Student: The target is a bacterial YokE-like PH domain-containing protein, or possibly one domain of it: MNTALLKTRCTKGHLVVYEDKVSTELGGFGVKNENSLLYSQITGVEIKTTMAKIPLLSKGVATVKIFGKGEQVLECGMVNLDDAVKAKELIESRIKS

The starting binder is an antibody Fv: VH: QVQLVQSGAEVKKPGASVKVSCKASGYTFTSGAMHWVRQAPGQGLEWMGRIVPDVGYKKYAPRLQDRVTMTRDTSTSTVYMELSSLRSEDTAVYYCARNLFRRGRGMDYWGQGTTVTVSS VL: DVVMTQSPLSLPVTLGQPASISCKSSQSLLPPNGKLYINWFQQRPGQSPRRLIYEVSNRASGVPDRFSGSGSGTDFTLKISRVEAEDVGVYYCMQGNEFPFTFGQGTRLEIK

Computed backbone of the complex, before any changes:
Amino acid sequence: MNTALLKTRCTKGHLVVYEDKVSTELGGFGVKNENSLLYSQITGVEIKTTMAKIPLLSKGVATVKIFGKGEQVLECGMVNLDDAVKAKELIESRIKS
Amino acid sequence: QVQLVQSGAEVKKPGASVKVSCKASGYTFTSGAMHWVRQAPGQGLEWMGRIVPDVGYKKYAPRLQDRVTMTRDTSTSTVYMELSSLRSEDTAVYYCARNLFRRGRGMDYWGQGTTVTVSS
Amino acid sequence: DVVMTQSPLSLPVTLGQPASISCKSSQSLLPPNGKLYINWFQQRPGQSPRRLIYEVSNRASGVPDRFSGSGSGTDFTLKISRVEAEDVGVYYCMQGNEFPFTFGQGTRLEIK
Repeated sequence: MNTALLKTRCTKGHLVVYEDKVSTELGGFGVKNENSLLYSQITGVEIKTTMAKIPLLSKGVATVKIFGKGEQVLECGMVNLDDAVKAKELIESRIKS
Repeated sequence: QVQLVQSGAEVKKPGASVKVSCKASGYTFTSGAMHWVRQAPGQGLEWMGRIVPDVGYKKYAPRLQDRVTMTRDTSTSTVYMELSSLRSEDTAVYYCARNLFRRGRGMDYWGQGTTVTVSS
Repeated sequence: DVVMTQSPLSLPVTLGQPASISCKSSQSLLPPNGKLYINWFQQRPGQSPRRLIYEVSNRASGVPDRFSGSGSGTDFTLKISRVEAEDVGVYYCMQGNEFPFTFGQGTRLEIK
């Protein structure tokens, strides 16, 4: 069963954290693309905040980068900061070290 | 080896503020979270909040949220906890405690503690 | 806030005998992702707390195998199969599933 633990909006689509993998679902121009990394393939997660504060948001936004073995990277920009931290927490808890 | 070294004991009067530091070494400072937990004399443990040093994201215990501020300085691998409007009930040992997210939610390494005494 | 209730609060034990500490949450903690972030800590006299158990039943590094954790739903247990003199101290359970994180009241283990 492939239940989403977290699905969050990013610049061009969604970042989706599953029990077994992490995916980016990018849409545009009538085309959907999904890129995925199994947790066994993931080597790290980095989040980076923007300096800009949005007046109606109490928190902010961040870019989430998920590094895979080889040169694989999943990247989602402008993720709600609360969700970016949740994603990092969920993903890192599932990476075997 | 992992170390969390906290600043020294403080004696404060009611109404003052205290800022306790926690310097981390021996691991990647931005991996996981840093918590603050306090323990009044003869009492149990109380979670005060956590900061994610990577981005400075914070969660505070609701009982303390209007008096506590947590910050970090990534260049010195140091986390700070500031508690304002001190009362005698704030007399406690204050601990910083690290957690790596791969071990779920918890505290896998604790600092030595900082005694804060609030007396009139 | 989730209340974690420990029993007993005082636990005198004869050396070499087993000990068991109960921790109950005031509400179900199981999130959709299926993980229970139940921790057990030991605080020896005059020392900082030390993690014994994480995620209900996993022993932390360096923790002797005489310590074990178990439980489900709202009921959790720490067991010591054979109490040793070095086990004297206060034991705390904690839940990390919901903010704020909350500890039980503590159980003082003493050798009688």

Where do they meet?

Tutor: Mainly along a target helix bearing Leu81, Asp82, Val85, Lys88, Glu89 and Glu92, and a strand bearing Ile47 and Thr49. The antibody reaches this mix of hydrophobic and charged groups mostly through CDR-H2 and CDR-H3. Numbering is sequential along each chain. All structures and binding effects here are computed, and would take experiments to confirm.

Student: What does heavy K59Y + light K35W do?

Tutor: Heavy Lys59 in CDR-H2 has no stable target contact, and light Lys35 in CDR-L1 only grazes target Ser93 and Arg94. Predicted affinity is far lower than for the start, and no reliable binding arrangement emerges. Two positive charges give way to bulky rings at once, so neither mutation can be singled out.

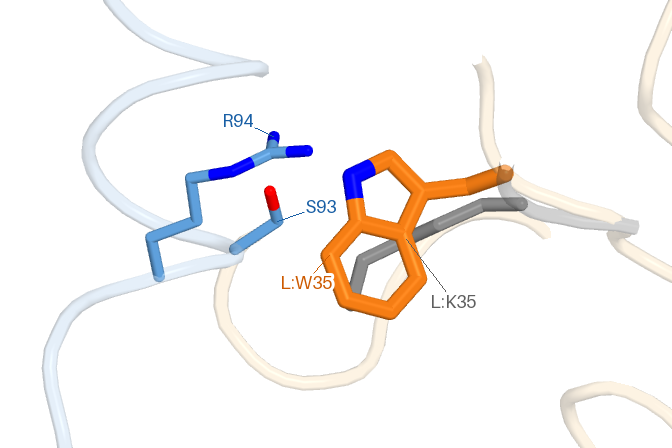
Light K35W beside target Ser93 and Arg94, with the old side chain gray, the new one orange and target residues blue. These views use one predicted model apiece and draw its polar contacts as dashes; the text counts only contacts that most of the models share.

Student: And heavy K59W alone?

Tutor: It replaces that same lysine, which has no steady partner. The design is predicted to bind much more weakly and cannot be placed with confidence. The contacts don't explain this; the charge may matter, or a large ring may not fit.

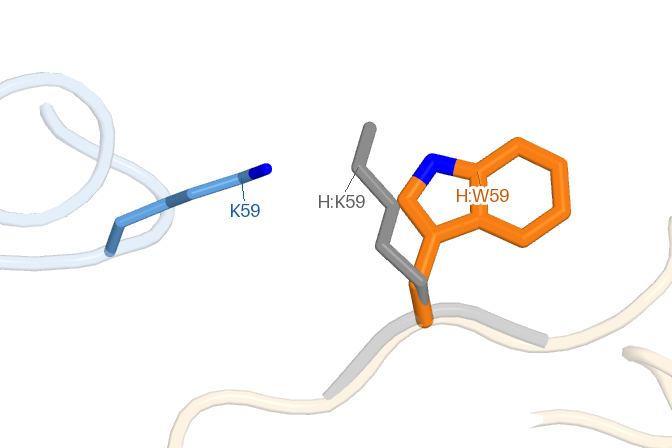
Heavy K59W with the target's own Lys59.

Student: What about heavy F101E?

Tutor: Heavy Phe101 in CDR-H3 lies against target Lys88, Glu89 and Glu92. The modelled interaction gets far weaker, leaving no dependable structure. The ring probably covers the carbon stems of those side chains, whereas glutamate would bring negative charge close to two acids.

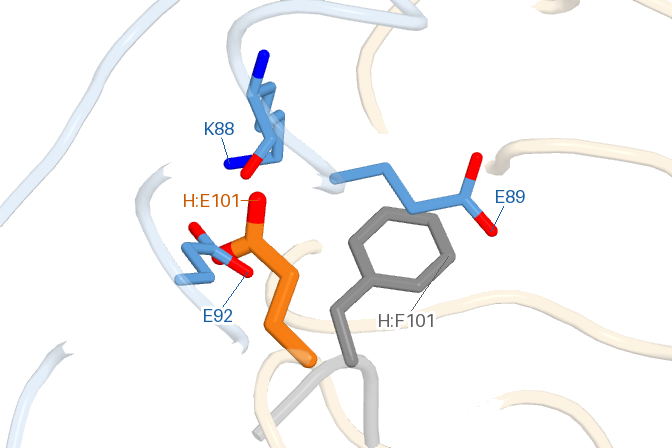
Heavy F101E with target Lys88, Glu89 and Glu92.

Student: How does heavy Y57I fare?

Tutor: Heavy Tyr57 in CDR-H2 rests on target Leu81, Asp82 and Val85 and hydrogen bonds to Asp82. With isoleucine, predicted affinity is much lower and the antibody's placement is uncertain. A short, branched side chain cannot make that bond and probably covers less of the helix.

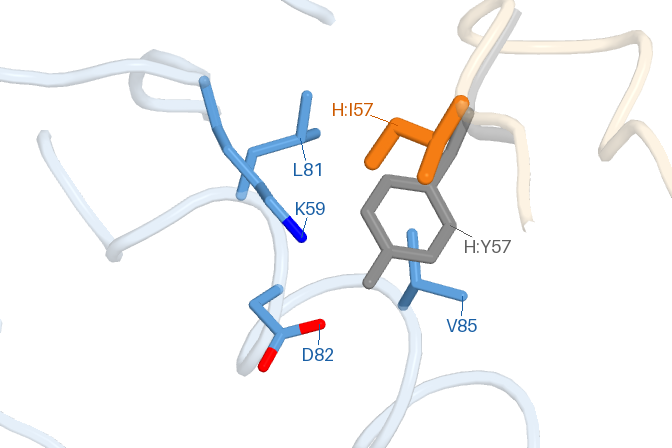
Heavy Y57I with target Lys59, Leu81, Asp82 and Val85.

Student: Suppose it is heavy Y57M + light K35L.

Tutor: These replace the same tyrosine on the helix and the lysine that skims target Ser93 and Arg94. The pair is predicted to bind far more weakly, with no trustworthy pose. Losing the tyrosine's ring and hydroxyl could be enough, though the light mutation's share is unknown.

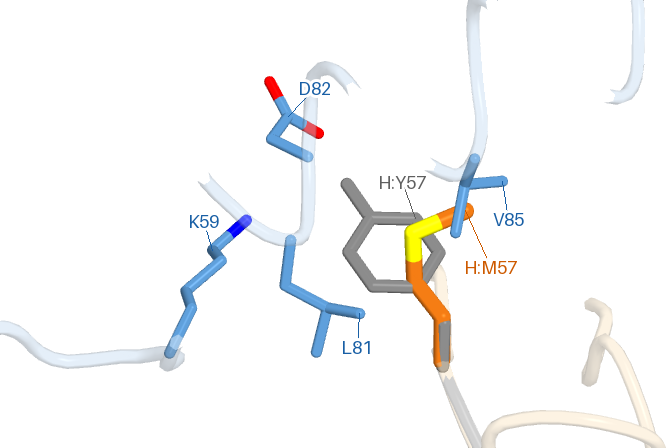
Heavy Y57M near target Lys59, Leu81, Asp82 and Val85.

Student: And heavy Y57L by itself?

Tutor: Again the contacts at stake are with target Leu81, Asp82 and Val85. The modelled interaction becomes much weaker, and its geometry is unresolved. Together with isoleucine, this suggests that being hydrophobic is not enough here.

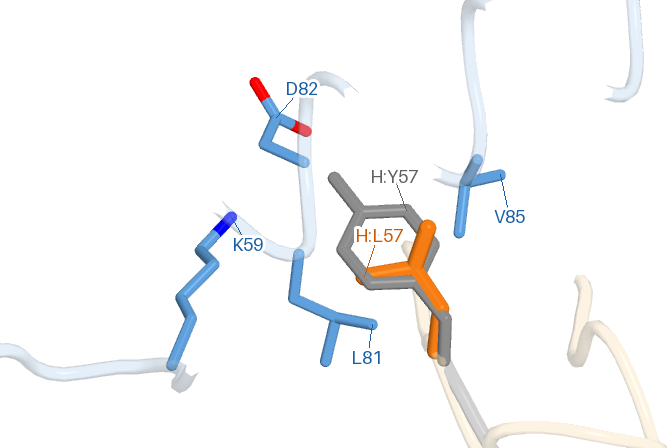
Heavy Y57L beside target Lys59, Leu81, Asp82 and Val85.

Student: What happens with heavy K59V + heavy F101G?

Tutor: The lysine has no firm contact, while the phenylalanine covers target Lys88, Glu89 and Glu92. Predicted affinity is far lower, without a credible complex, so the start remains the best design so far. Glycine removes the ring and may loosen the loop, but valine could contribute too.

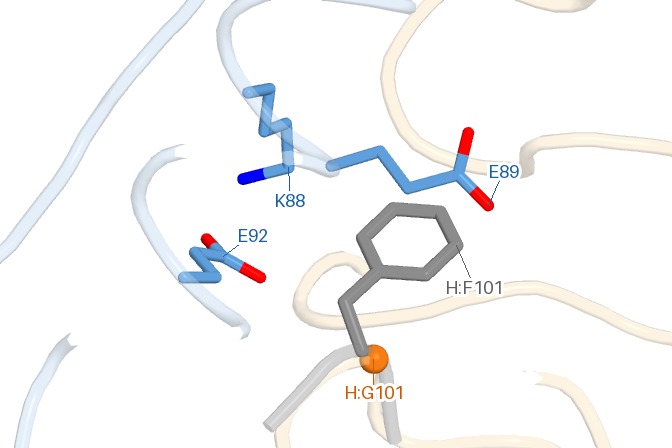
Heavy F101G with target Lys88, Glu89 and Glu92.

Student: How about heavy M107L + light P32Y?

Tutor: Neither heavy Met107 in CDR-H3 nor light Pro32 in CDR-L1 touches the target consistently. This design is predicted to bind more tightly and becomes the best design so far, so both mutations carry forward.

Light Tyr32 hydrogen bonds to target Glu89 and lies against Glu89 and Leu90, while heavy Leu107 has no steady contact. Elsewhere, heavy Lys59 gains a salt bridge to target Asp82, and light Asn33 gains packing with target Leu90 and a hydrogen bond to Ser93. Heavy Arg50 loses its salt bridge to target Glu89, and heavy Phe101 its contact with target Glu92. The tyrosine plausibly extends the light chain's hold on the helix, but the two mutations' effects are not separated.

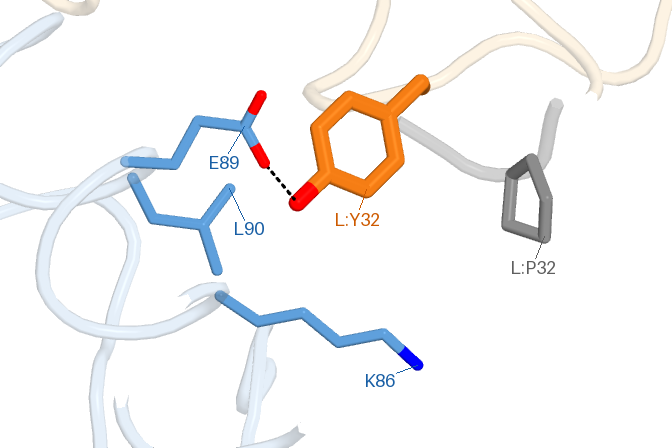
Light P32Y with target Lys86, Glu89 and Leu90.

Student: On that background, what does heavy R102I do?

Tutor: Heavy Arg102 in CDR-H3 just brushes target Glu92, Ser93 and Ser97. Predicted affinity is lower. Isoleucine settles against Ser97, which may not make up for losing a long, positive side chain near Glu92.

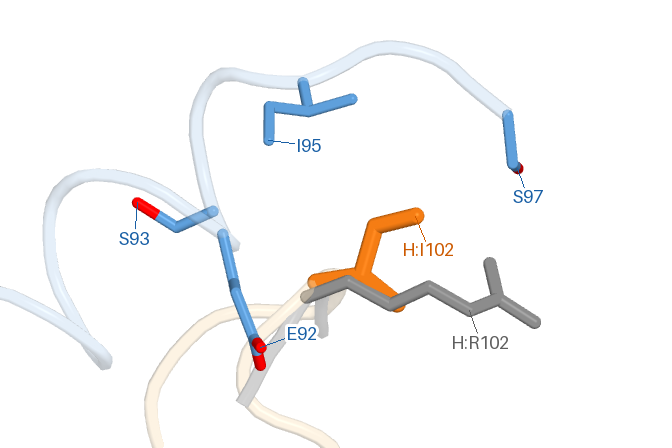
Heavy R102I with target Glu92, Ser93, Ile95 and Ser97.

Student: And heavy R102S + heavy R105N?

Tutor: Besides that lightly engaged arginine, this replaces heavy Arg105, which forms a salt bridge with target Glu89. The modelled interaction gets much weaker, and no convincing pose remains. Removing two positive charges beside an acidic patch is a likely cause, though their separate costs are unknown.

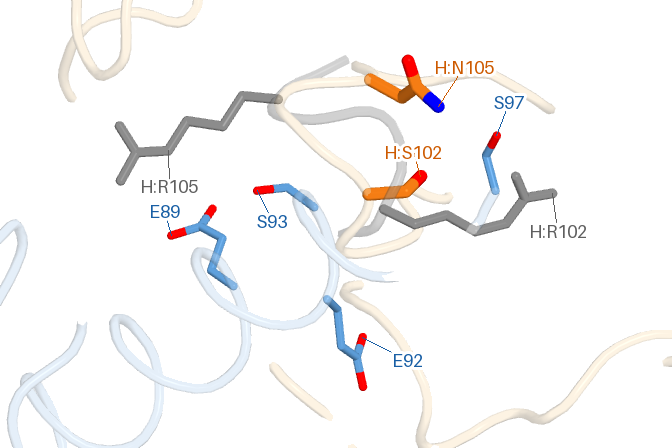
Heavy R102S + heavy R105N with target Glu89, Glu92, Ser93 and Ser97.

Student: What comes of heavy T28D + light I38L?

Tutor: Heavy Thr28 in CDR-H1 and light Ile38 in CDR-L1 both lack lasting target contacts. The design is predicted to bind far more weakly, with no clear placement. Contacts offer no explanation, although an indirect effect on loop shape is possible.

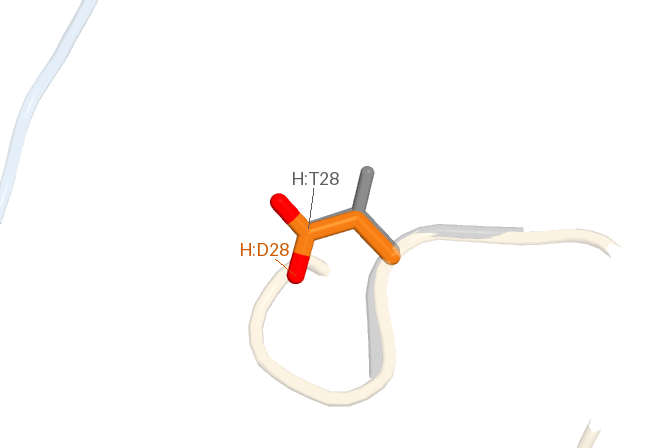
Heavy T28D, with no target residue close enough to draw.

Student: What about heavy D54Y + light N33Y?

Tutor: Heavy Asp54 in CDR-H2 touches target Ile47 and forms a salt bridge with Lys88. Light Asn33 meets target Leu90 and hydrogen bonds to Ser93 and Arg94. Predicted affinity is much lower, and the complex is too uncertain to read. Either ring could disrupt the polar pairing of the small residue it replaces.

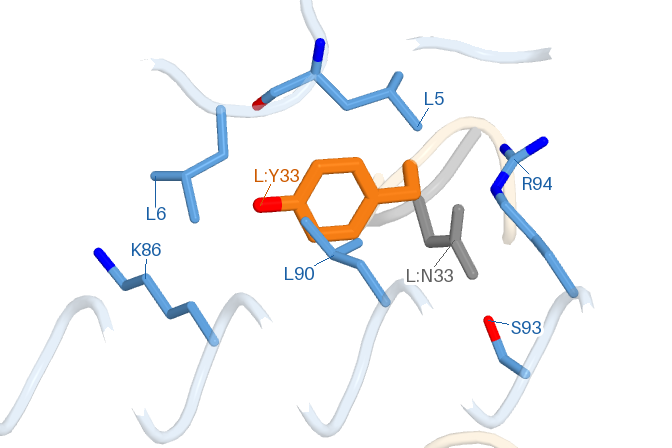
Light N33Y among target Leu5, Leu6, Lys86, Leu90, Ser93 and Arg94.

Student: How does light L30K do?

Tutor: Light Leu30 in CDR-L1 makes no regular contact with the target. The modelled interaction gets stronger, and the mutation joins the best design so far. Lysine has no steady partner either, so the contacts leave the gain unexplained. It may suit an exposed loop position better than leucine.

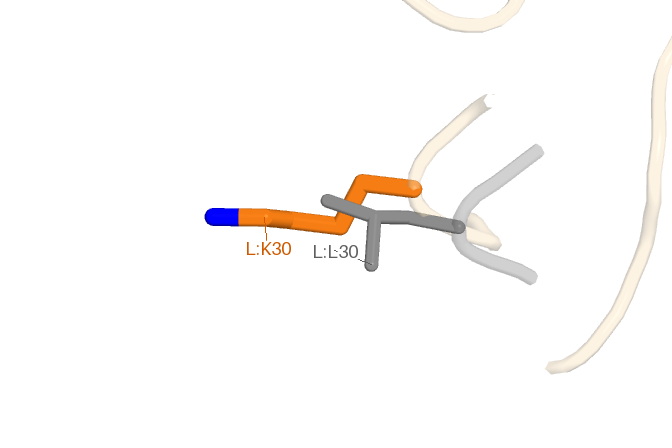
Light L30K, with no target residue near enough to show.

Student: And heavy D54E?

Tutor: The aspartate sits against target Ile47 and pairs with Lys88. With glutamate the antibody is predicted to bind more tightly, making this the best design so far. Heavy Glu54 keeps the salt bridge, packs against both residues and adds a hydrogen bond to the backbone of Ile47, although a backbone hydrogen bond from heavy Thr30 to target Lys88 is lost. The extra methylene probably lets the same charge reach the strand while still engaging the helix.

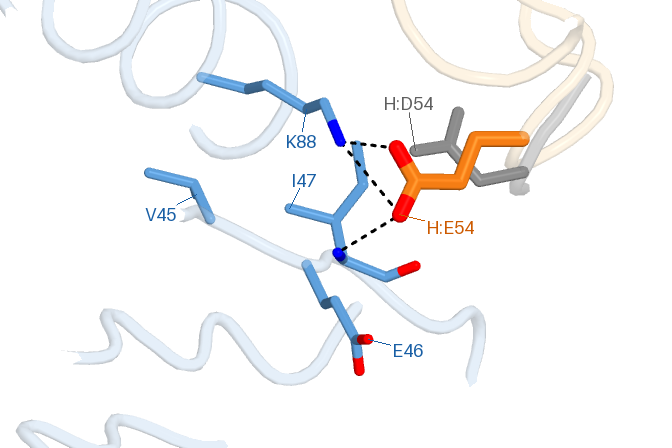
Heavy D54E with target Val45, Glu46, Ile47 and Lys88.

Student: What is the effect of heavy R102K + light N33L?

Tutor: The arginine only skims target Glu92, Ser93 and Ser97, while the asparagine touches Leu90 and hydrogen bonds to Ser93 and Arg94. Predicted affinity comes out lower. Heavy Lys102 rests on target Glu92 and hydrogen bonds to Ser97, but light Leu33 keeps only the contact with target Leu90. The salt bridge from heavy Arg50 to target Glu89, present again in the best design so far, also goes. The lost polar contacts may outweigh the new ones, though neither mutation is isolated.

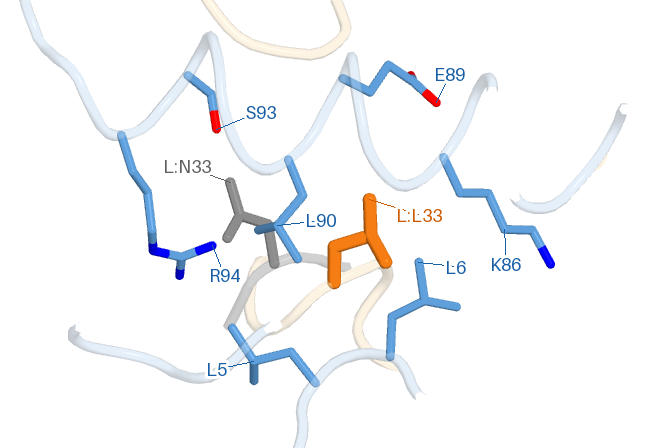
Light N33L among target Leu5, Leu6, Lys86, Glu89, Leu90, Ser93 and Arg94.

Student: How about heavy V52I?

Tutor: Heavy Val52 in CDR-H2 leans on target Val85. The modelled interaction gets weaker. Isoleucine still touches Val85, but heavy Arg50 loses its salt bridge to target Glu89. Perhaps the added methyl group nudges its neighbours in an already snug spot.

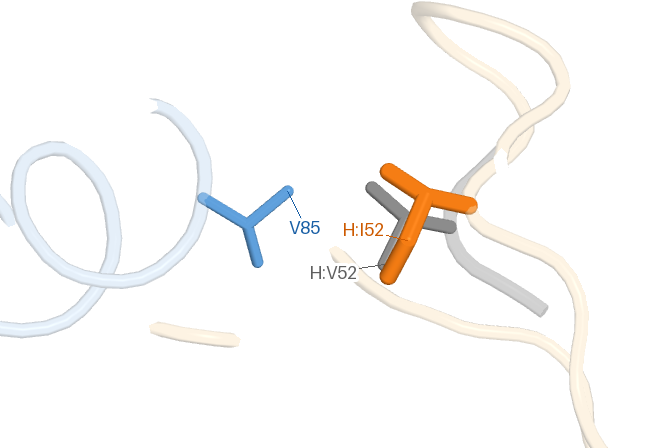
Heavy V52I beside target Val85.

Student: What does heavy Y57F give?

Tutor: The tyrosine still covers target Leu81, Asp82 and Val85 and hydrogen bonds to Asp82. With phenylalanine, predicted affinity is far lower and no reliable pose is found. Since only the hydroxyl is removed, its hydrogen bond looks important, which also fits the isoleucine, leucine and methionine designs.

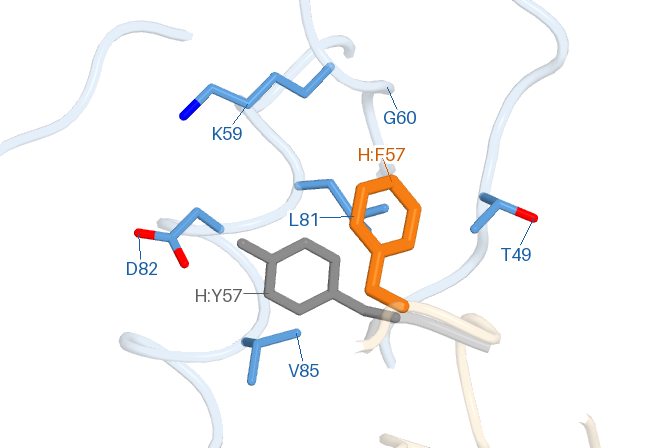
Heavy Y57F with target Thr49, Lys59, Gly60, Leu81, Asp82 and Val85.

Student: And heavy F101N?

Tutor: In the best design so far, the ring lies across target Lys88, Glu89 and Glu92. The variant is predicted to bind much more weakly. Asparagine touches Glu89 and hydrogen bonds to Glu92, but the antibody shifts, losing the heavy Arg50 salt bridge to target Glu89 and the heavy Val52 contact with target Val85. As the glutamate and glycine designs also suggest, the broad ring probably helps seat the whole interface.

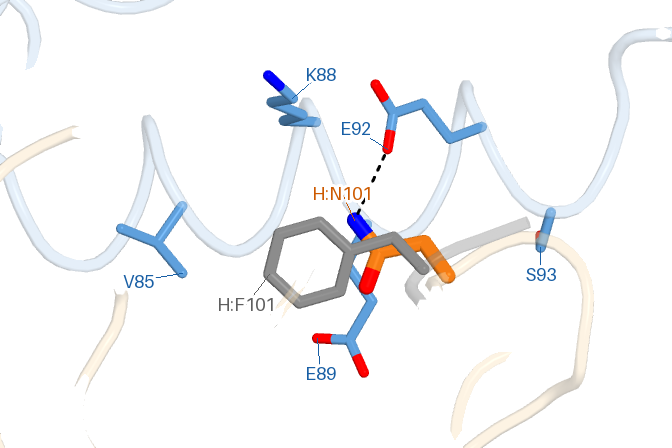
Heavy F101N with target Val85, Lys88, Glu89, Glu92 and Ser93.

Student: Which design ranks highest overall?

Tutor: The one with heavy D54E + heavy M107L + light L30K + light P32Y. Its predicted affinity is far higher than the start's, and its interface is modelled with moderate confidence. Its sequence is: VH: QVQLVQSGAEVKKPGASVKVSCKASGYTFTSGAMHWVRQAPGQGLEWMGRIVPEVGYKKYAPRLQDRVTMTRDTSTSTVYMELSSLRSEDTAVYYCARNLFRRGRGLDYWGQGTTVTVSS VL: DVVMTQSPLSLPVTLGQPASISCKSSQSLKPYNGKLYINWFQQRPGQSPRRLIYEVSNRASGVPDRFSGSGSGTDFTLKISRVEAEDVGVYYCMQGNEFPFTFGQGTRLEIK

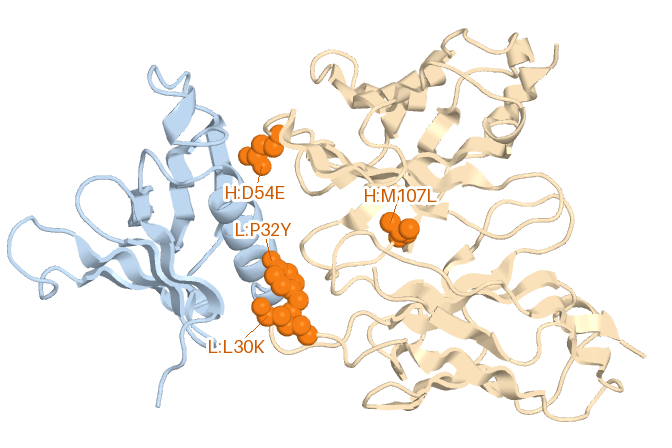
The whole final complex, with the target pale blue, the binder pale orange and side chains that differ from the start as orange spheres.

Student: So what does this target want from a binder?

Tutor: The predictions favor two aromatic residues against the helix: heavy Tyr57, with its hydroxyl for target Asp82, and heavy Phe101 across target Lys88, Glu89 and Glu92. Small hydrophobic residues fill in nearby, with heavy Val52 on target Val85 and heavy Val55 against the strand and target Leu81.

Around these, they favor complementary charges: heavy Glu54 for target Lys88, heavy Lys59 for target Asp82, and heavy Arg50 and Arg105 for target Glu89, with heavy Arg102 kept near target Glu92. The light chain adds packing on target Leu90 and hydrogen bonds, from light Tyr32 to target Glu89 and from light Asn33 to target Ser93 and Arg94. Light Tyr32 is supported only in combination with heavy Leu107, and light Lys30 is favored without a clear structural reason.

The predictions argue against losing the hydroxyl at heavy 57 or the ring at heavy 101, enlarging heavy 52, putting a bulky ring at heavy 59, or stripping positive charge from CDR-H3. They also advise against assuming that a residue with no steady contact is free to change.